Scientist: The target is a RelA/SpoT domain-containing protein from Mycobacteriales: MSTTIGPNEHGIEEIFQALDTLEAWRAAHARPLQAATMGLRSRVATMGCSQIEVSQRLERIPTIIDKLRREPGMNLGRMADIGGCRAVLRDVDEVRRVQSRYAGAAVTVRTRDYVEQPKSDGYRAVHVIVRYHGRLIEVQLRTQVQHEWAYTVESVTSRFGLDIKAGGGPRPVHDWFVAVSEAMALEEYGEPVAPELLRRVDTLRAAAQPYLQGVRR

The starting minibinder is: MRFDDSDDDDDNKEWYRLDYDREDYRDYLKGHPSEKFPVLNMLRRAREEFEEDFYDDDDDDRYRRRRRR

A model of the two together, with the target as the first chain:
């Protein structure tokens, strides 16, 4: 055996052990995720809602590591979004009907409602944290309109290297998406979008445009 | 960053879709004329403009779908 391995020989082994532990923890969410997704599909069907889309995800290892690094007090047992499933439903009424089937259910740990009070970046949905087989799974309930917004934000973040979700990114882009979220919520309710909000959307779009052109980085 | 196949930060691509009726999604919007969703339609067009060099009617790149059940 090498006796001159650098001072990080034990550090390398600890890194491998930590990665093995992380992968095992992540992999342990696969069966709970399947159960949560089946439970979500069942609730959508029972409430007679549109099955536009049901989807699921295990979070990527680099993303889990990044979350742990950014939140020093976080531990893997508290992370509720390693496994996630999502239903895209027709409108807010359908979201509320499916949400009602989680209220009082033994699997339900907590509910976060971002429909009327969106996140600071404009994100709207209902999130239900459930527990299956001892693991937390995040259930996301979105309308078609809310999903279109969220899909676009993620696409922009990825394509142009913008960190909009964390309250970062260029201010005009952030403010544009917030204003768009407000306007789209009104459209979804069938309410008029005030002319000043439409002008604000247009003004912010123009201010955001330089950051959203085909970036050659 | 763009086209680096090892660093795909696009969370949209991490979601696996269980096969569901994409036509319901389009039928819903057909029943709501575009003048009722001007901002939604503006957002869709803006996203297409952001992707204009690689724009394609092939929606499979956006979501995986199954036709079997």
């Amino acid at each position: 055996m090498s006796t001159t391995i650098g001072p990080n020989e034990h550090g390398i082994e600890e890194i491998f052990q930590a990665l093995d532990t992380l992968e095992a923890w992540r992999a342990a969410h696969a069966r709970p995720l399947q159960a949560a997704t089946m439970g979500l599909r069942s609730r959508v069907a029972t409430m007679g809602c549109s099955q536009i889309e049901v989807s699921q995800r295990l979070e990527r290892i680099p993303t889990i590591i990044d979350k742990l690094r950014r939140e020093p007090g976080m531990n893997l047992g508290r992370m509720a979004d390693i496994g996630g499933c999502r239903a895209v439903l027709r409108d807010v009424d359908e979201v509320r009907r499916v949400q009602s089937r989680y209220a009082g259910a033994a699997v339900t740990v907590r509910t976060r409602d971002y429909v009327e009070q969106p996140k600071s970046d404009g994100y709207r949905a209902v999130h239900v944290i459930v527990r299956y087989h001892g693991r937390l799974i995040e259930v996301q309930l979105r309308t078609q309109v809310q999903h279109e917004w969220a899909y676009t934000v993620e696409s922009v973040t990825s394509r142009f290297g913008l960190d909009i979700k964390a309250g970062g990114g260029p201010r005009p882009v952030h403010d544009w998406f917030v204003a768009v979220s407000e306007a789209m919520a009104l459209e979804e309710y069938g309410e008029p979008v005030a002319p000043e909000l439409l002008r604000r959307v247009d003004t912010l779009r123009a201010a955001a445009q330089p950051y959203l052109q085909g970036v050659r980085r | 960053m763009r086209f680096d196949d090892s660093d795909d930060d696009d969370d949209n691509k991490e979601w696996y879709r269980l096969d569901y009726d994409r036509e319901d999604y389009r039928d819903y919007l057909k029943g709501h004329p575009s003048e009722k969703f001007p901002v939604l339609n503006m957002l869709r067009r803006a996203r297409e403009e952001f992707e204009e060099d690689f724009y394609d009617d092939d929606d499979d790149d956006r979501y995986r779908r199954r036709r079997r059940r």

Colleague: All structures and binding outcomes here are computed predictions, not measurements.

Scientist: In the first round, is binding gained or reduced with the binder mutations Arg2Tyr/Glu14Lys?

Colleague: Neither; predicted binding is about unchanged, so the starting design remains our template, the best design so far. Position 2 has no lasting target contact either way. In a binder loop, Lys14 trades a salt bridge with target Arg60 for one with neighbouring Glu59, which may offset the loss.

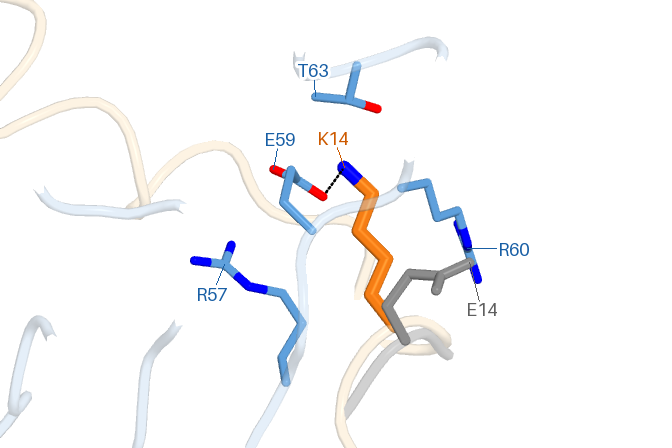
Glu14Lys, with the old side chain gray, the new one orange, and target Arg57, Glu59 and Arg60 blue. These views use one predicted model apiece and draw its polar contacts as dashes; the text follows the consensus of the predictions, so the two can differ.

Scientist: How does Arg17Ile fare compared with the template?

Colleague: It is predicted to fare about equally and is not kept. Either side chain on this binder strand rests against target Glu53, although the binder shifts and its Tyr20 leaves that residue.

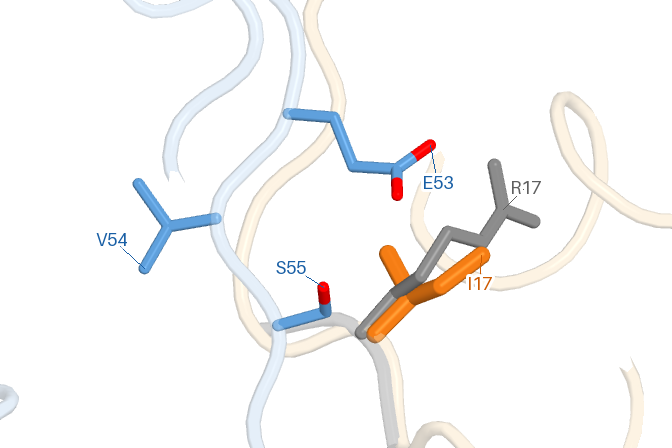
Arg17Ile with target Glu53, Val54 and Ser55.

Scientist: Describe how the Asp10Arg/Arg47Leu/Arg62Phe variant binds.

Colleague: More weakly than the template, by prediction. In the template, loop residue Asp10 touches target Ser158, helical Arg47 forms a salt bridge with target Glu148, and Arg62 has no stable partner. The variant cannot be placed reliably, so its contacts cannot tell us which mutation matters.

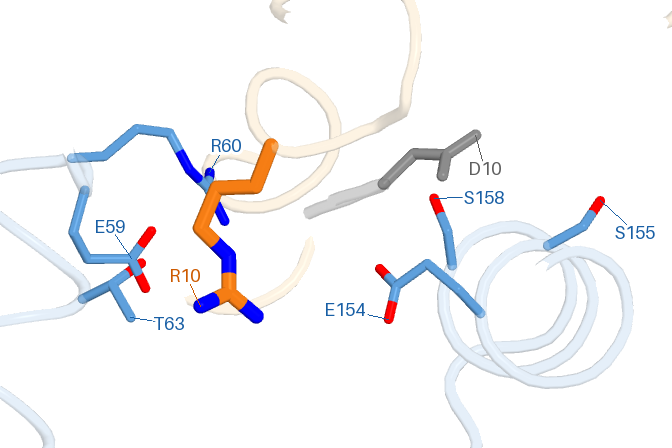
Asp10Arg laid onto the earlier pose, with target Arg60, Glu154 and Ser158.

Scientist: Is Arg47Leu alone expected to keep, gain or lose binding?

Colleague: It is expected to lose binding. From the binder's second helix, Arg47 pairs with target Glu148, lies against Tyr151 and hydrogen-bonds to Thr152. Leucine retains only packing against Thr152, and the binder moves. This stretch of target helix seems to favor a long, positively charged partner, and Arg47 stays.

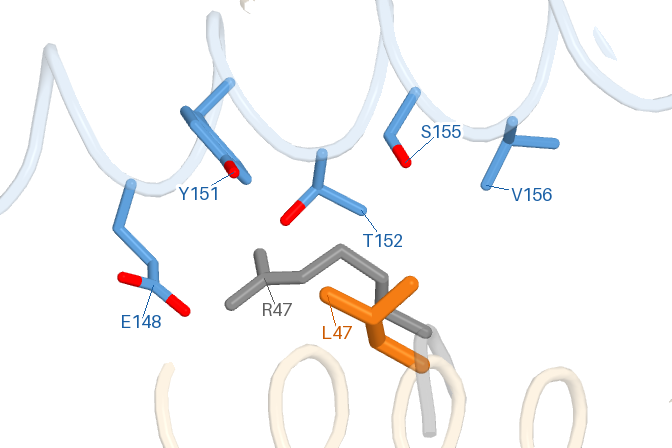
Arg47Leu with target Glu148, Tyr151 and Thr152.

Scientist: What verdict would you give Asp10Arg/Tyr28Phe?

Colleague: Neutral; predicted binding is flat and the template stands. Arg10 gives up the contacts with target Ser158, but also removes a negative charge near target Glu154. In the binder's first helix, residue 28 slides from target Arg90 toward Val145 while staying against Gln144. These changes may be minor, or may cancel.

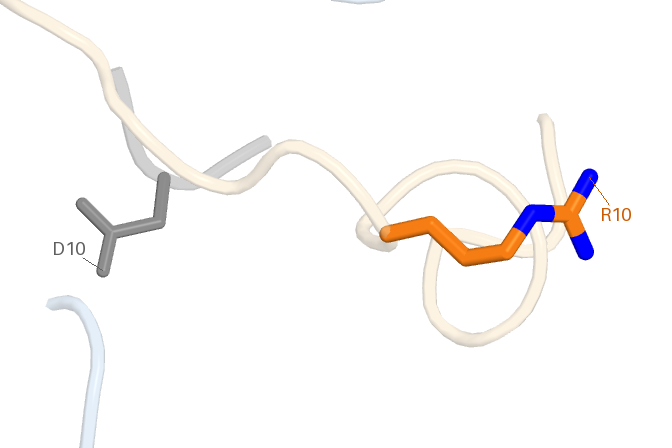
Asp10Arg, with the old binder laid onto the new pose.

Scientist: If Asp11Arg/Arg47Ile is introduced, what happens to binding?

Colleague: Predicted binding decreases, with no dependable bound arrangement, so both mutations are dropped. They remove the charges that paired binder Asp11 with target Arg57 and binder Arg47 with target Glu148. That fits the Arg47Leu result, though the charge reversal in the loop may also contribute.

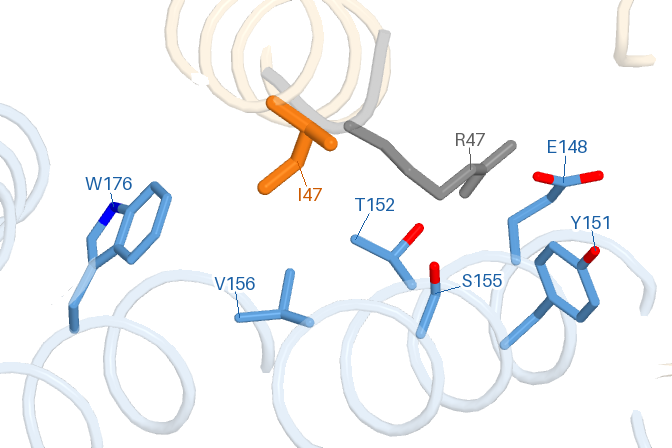
Arg47Ile with target Glu148, Tyr151 and Thr152.

Scientist: Is binding gained or reduced with Tyr16His/Leu43Ala?

Colleague: Greatly reduced in the prediction, and the binder's placement becomes uncertain. The template's Tyr16 holds target Gln56 through the backbone, which histidine could also do. Its Leu43, on the second helix, sits among target Trp149, Thr152, Trp176, Val180 and Met184. Alanine probably leaves that largely hydrophobic pocket underfilled, although this round does not separate the mutations.

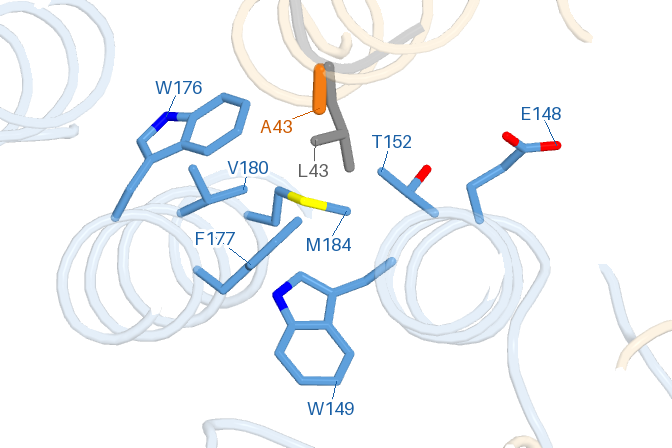
Leu43Ala with target Trp149, Trp176, Val180 and Met184.

Scientist: How does Tyr25Arg fare against the target?

Colleague: About as well as the template, by prediction, so it is not adopted. Tyr25, in the first helix, touches target Ile52 and Gln144 and hydrogen-bonds to Glu148, whereas arginine only grazes Ile52. A new contact between binder Asp19 and target Arg41 might compensate.

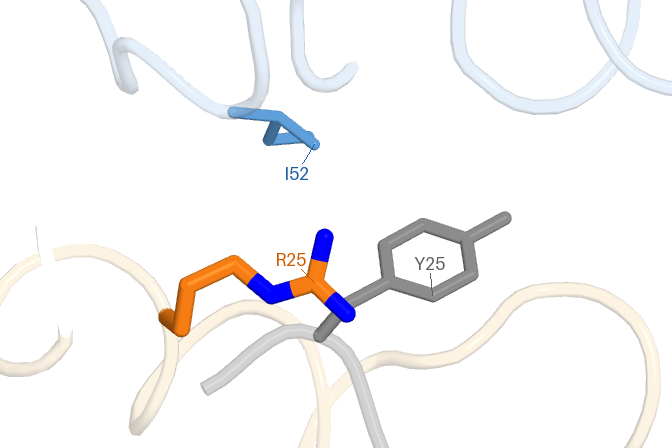
Tyr25Arg with target Ile52, the old binder laid onto the new pose.

Scientist: Describe how the Leu40Tyr/Leu43Phe variant binds compared with the template.

Colleague: It is predicted to bind more tightly and becomes the template. On the second helix, Tyr40 keeps the backbone hydrogen bond to target Glu187, adds hydrogen bonds to Gln144 and Glu148, and reaches Val145 and Met184. Phe43 keeps leucine's pocket contacts and extends to target Phe177. The binder also shifts, bringing its His32 against target Arg90. The larger aromatic side chains plausibly fill this helical surface more completely, but neither can be credited alone.

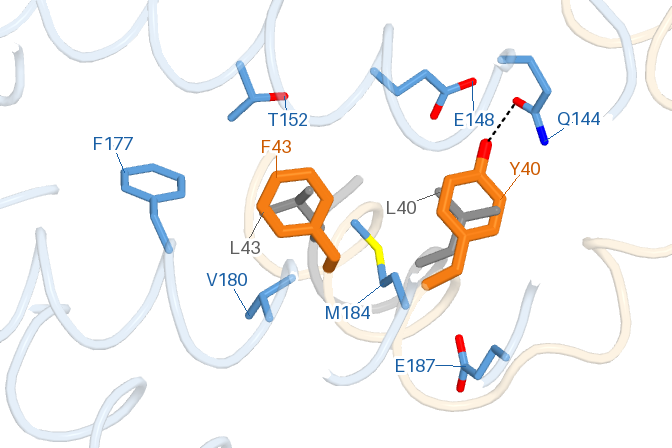
Leu40Tyr/Leu43Phe with target Gln144, Glu148, Phe177 and Met184.

Scientist: Should Lys36Leu/Phe50Leu keep, gain or lose binding?

Colleague: It is predicted to lose a great deal and is discarded. The binder's loop residue Lys36 has no persistent contact, while Phe50, on the second helix, now lies against target Trp176 and Leu212. Disturbing that packing is a possible cause, but there is no trustworthy model of the variant complex to confirm it.

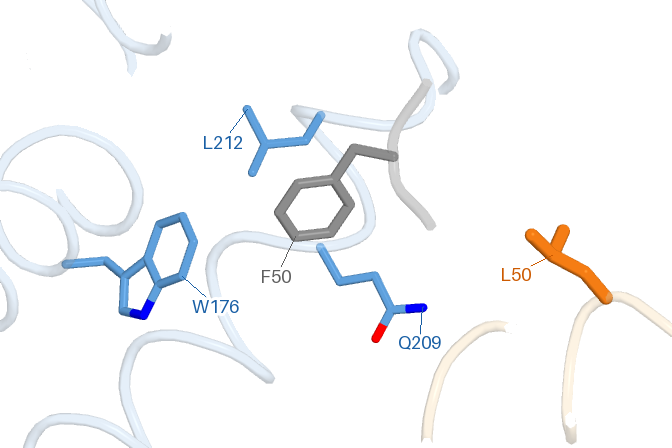
Phe50Leu laid onto the earlier pose, with target Trp176, Gln209 and Leu212.

Scientist: What is your verdict on Arg2His/Glu51Ala?

Colleague: Neutral; computed binding is level, and neither is carried forward. His2 loses the contact Arg2 makes with target Tyr123 in this template, and position 51 goes from brushing target Arg159 to brushing Arg216. Both positions look peripheral.

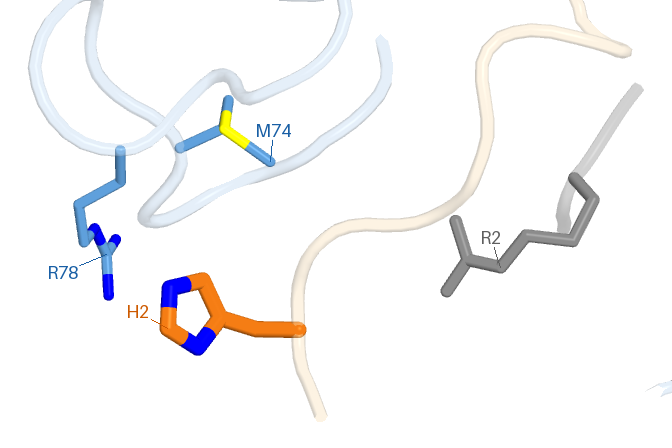
Arg2His with target Met74 and Arg78, the old binder laid onto the new pose.

Scientist: What happens to binding with Tyr16Asp/Tyr55Ile?

Colleague: Predicted binding stays put, as does the template. Asp16 preserves the backbone hydrogen bond with target Gln56, suggesting that this strand pairing does not need the tyrosine ring. Binder position 55 makes no regular contact before or after.

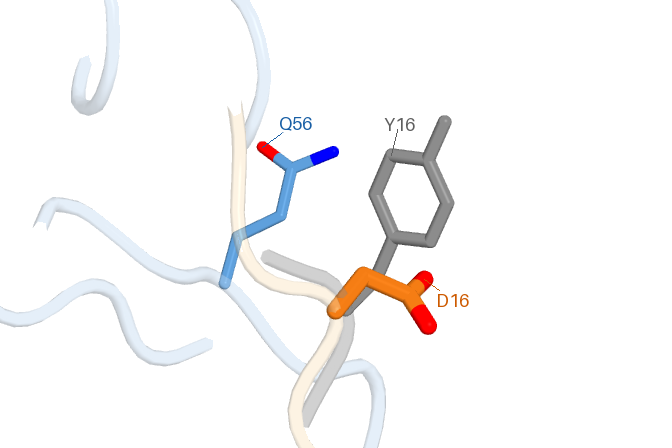
Tyr16Asp with target Gln56.

Scientist: Is binding gained or reduced with Tyr28Val?

Colleague: Neither, according to the prediction, so Tyr28 stays. In a shifted pose, valine still meets target Ile52, adds Ser50 and makes a backbone hydrogen bond to Arg90. A smaller side chain appears to be tolerated here.

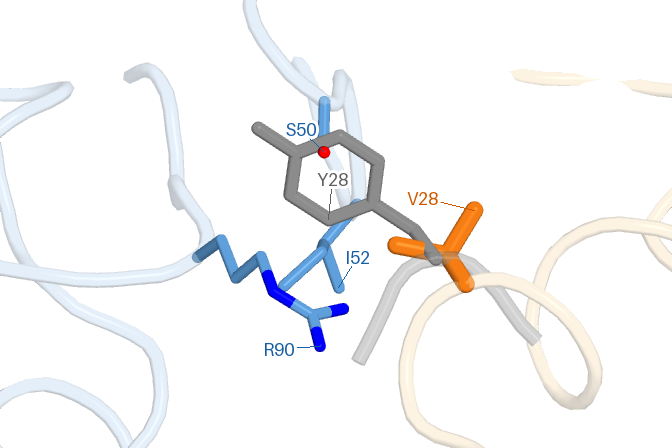
Tyr28Val with target Ser50, Ile52 and Arg90, the old binder laid onto the new pose.

Scientist: Briefly, how does Ser6Tyr fare?

Colleague: About equally in the model, leaving the template unchanged. Neither side chain at this loop position engages the target consistently, so the added ring seems to offer little.

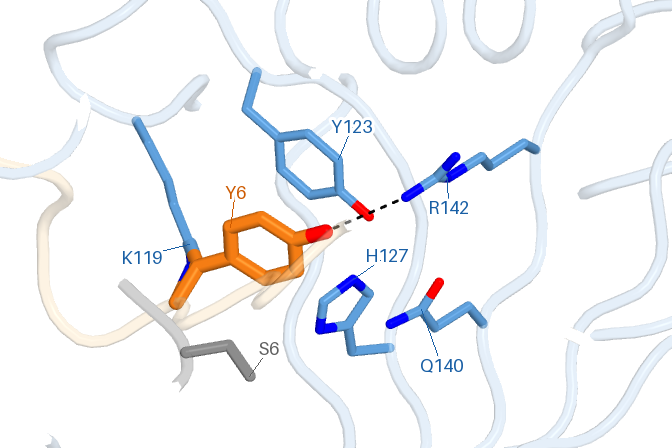
Ser6Tyr with target Lys119, Tyr123 and His127, the old binder laid onto the new pose.

Scientist: Describe how the Tyr16Asp/Phe50Val/Phe54Asn variant binds.

Colleague: It is predicted to bind more tightly, and all three mutations enter the template. Asp16 again keeps its backbone bond to target Gln56. As the binder repositions, Val50 leaves target Trp176 and Leu212 for Ser155, Val156, Arg159 and Phe160. One helical turn along, Asn54 replaces packing against target Arg159, Phe160 and Gly214 with a hydrogen bond to Arg159.

Since Tyr16Asp was part of a neutral pair earlier, the helix mutations are the likelier cause, perhaps by letting the helix settle differently. Yet the variant carrying Phe50Leu did very poorly, so smaller size at position 50 is not a sufficient explanation.

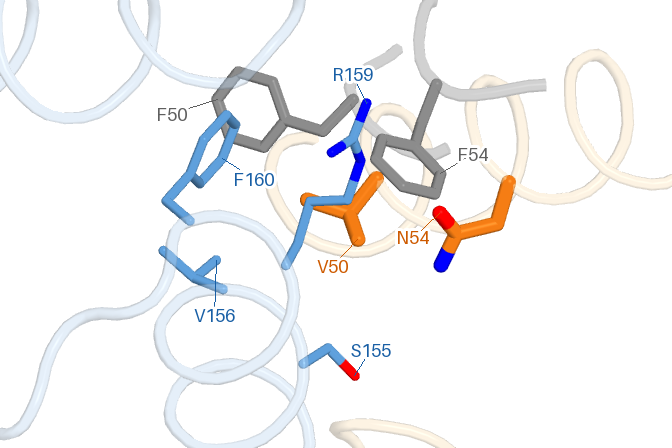
Phe50Val/Phe54Asn with target Ser155, Val156, Arg159 and Phe160, the old binder laid onto the new pose.

Scientist: Is Gly31Glu expected to keep, gain or lose binding?

Colleague: It is expected to gain binding and joins the template. Its own contacts do not explain why: Gly31 only skims target Arg90, and Glu31 has no steady partner. Glutamate favors helices more than glycine does, so it may stabilize the binder's first helix. The pose also changes, with binder Asp19 gaining hydrogen bonds to target Gln51 and the backbone of Val54, while binder His32 loses its bond to target Arg90.

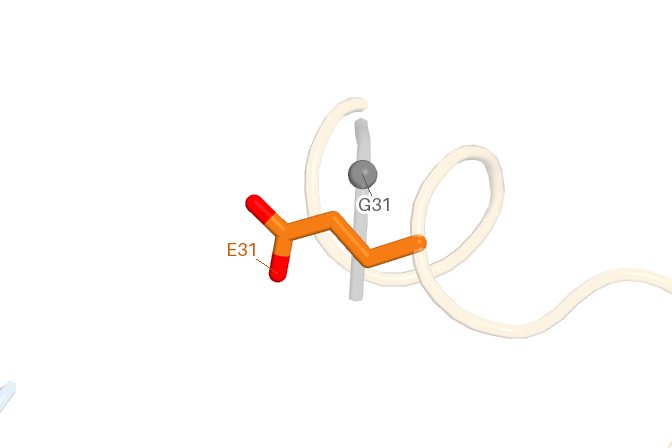
Close-up of Gly31Glu.

Scientist: What verdict would you give Leu18Glu?

Colleague: Strongly unfavorable; predicted binding falls sharply, so Leu18 stays. On the binder strand, leucine lies against target Arg41 and Gln56 and pairs with the Val54 backbone. Glutamate keeps that pairing and adds a salt bridge to Arg41 and a hydrogen bond to Gln56, so its contacts do not account for the drop. Stripping water from the charge may cost more than those bonds repay. The binder also shifts, separating its Tyr28 from target Arg90.

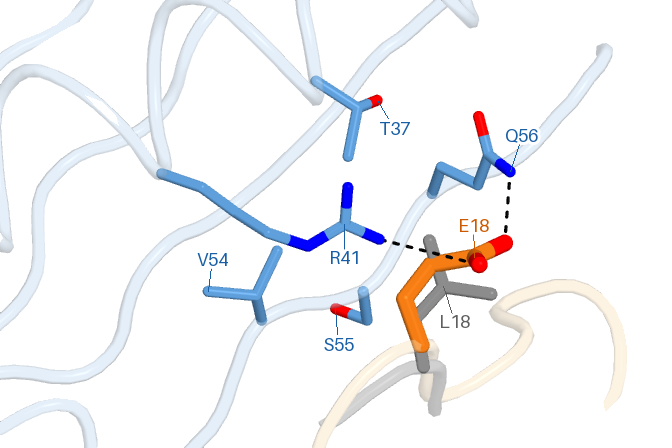
Leu18Glu with target Arg41, Val54 and Gln56.

Scientist: If Leu18Glu/Tyr28Val/Asp60Glu is introduced, what happens to binding?

Colleague: Predicted binding decreases steeply, and the template stands. Glu18 makes only a hydrogen bond to target Gln56, and binder residues 18 and 19 both lose backbone pairing with target Val54. Val28 scarcely reaches target Arg90 and Gln144, where tyrosine was well seated, and binder position 60 remains unengaged. Leu18Glu is the likeliest cause, given its effect alone.

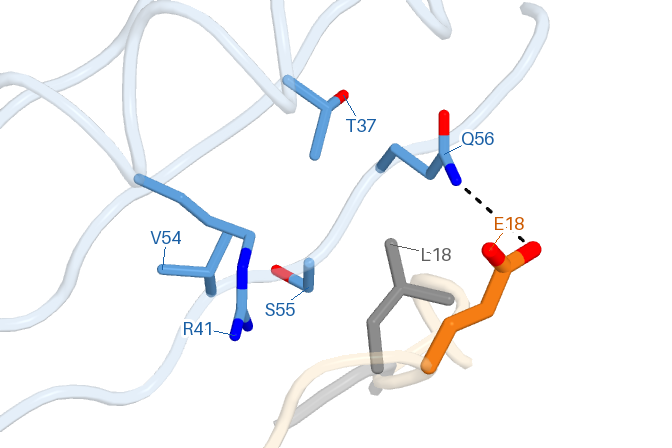
Leu18Glu with target Thr37, Arg41, Val54 and Gln56.

Scientist: Which design is best overall?

Colleague: The one carrying Tyr16Asp/Gly31Glu/Leu40Tyr/Leu43Phe/Phe50Val/Phe54Asn. It has a confidently modelled interface and is predicted to bind far better than the starting design.

Its sequence is: MRFDDSDDDDDNKEWDRLDYDREDYRDYLKEHPSEKFPVYNMFRRAREEVEEDNYDDDDDDRYRRRRRR

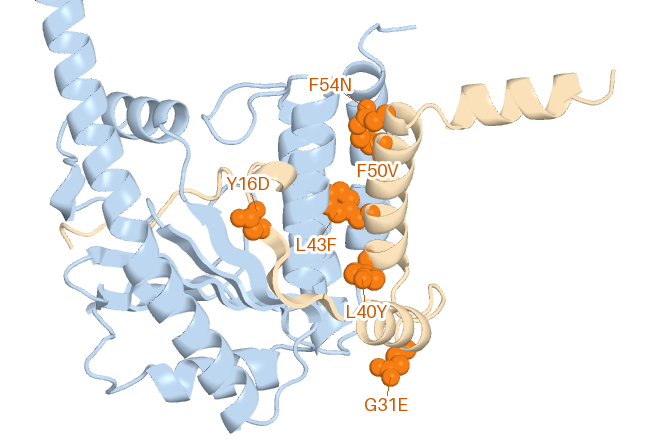
The whole final complex, with the target pale blue, the binder pale orange, and side chains that differ from the start as orange spheres.

Scientist: What does this target want from a binder?

Colleague: The predictions favor a helix bearing large aromatic side chains, with Phe43 in the pocket around target Trp149, Trp176 and Phe177, and Tyr40 beside target Val145 and Met184. Along that helix they favor a positive Arg47 opposite target Glu148, and compact Val50 together with polar Asn54 near target Arg159. In the preceding helix, glutamate is preferred to glycine at position 31, apparently for indirect reasons.

They also favor a strand whose backbone pairs with target Ile52, Val54 and Gln56. Binder position 16 accepts tyrosine or aspartate, but position 18 does much better with hydrophobic leucine than with glutamate. Nearby, binder Trp15 lies across the target's strands in both the starting and final designs, though no round tests it.

The changes to avoid, on these predictions, are an aliphatic residue at binder position 47, a negative charge at 18 even when it offers a salt bridge, and probably a small side chain at 43.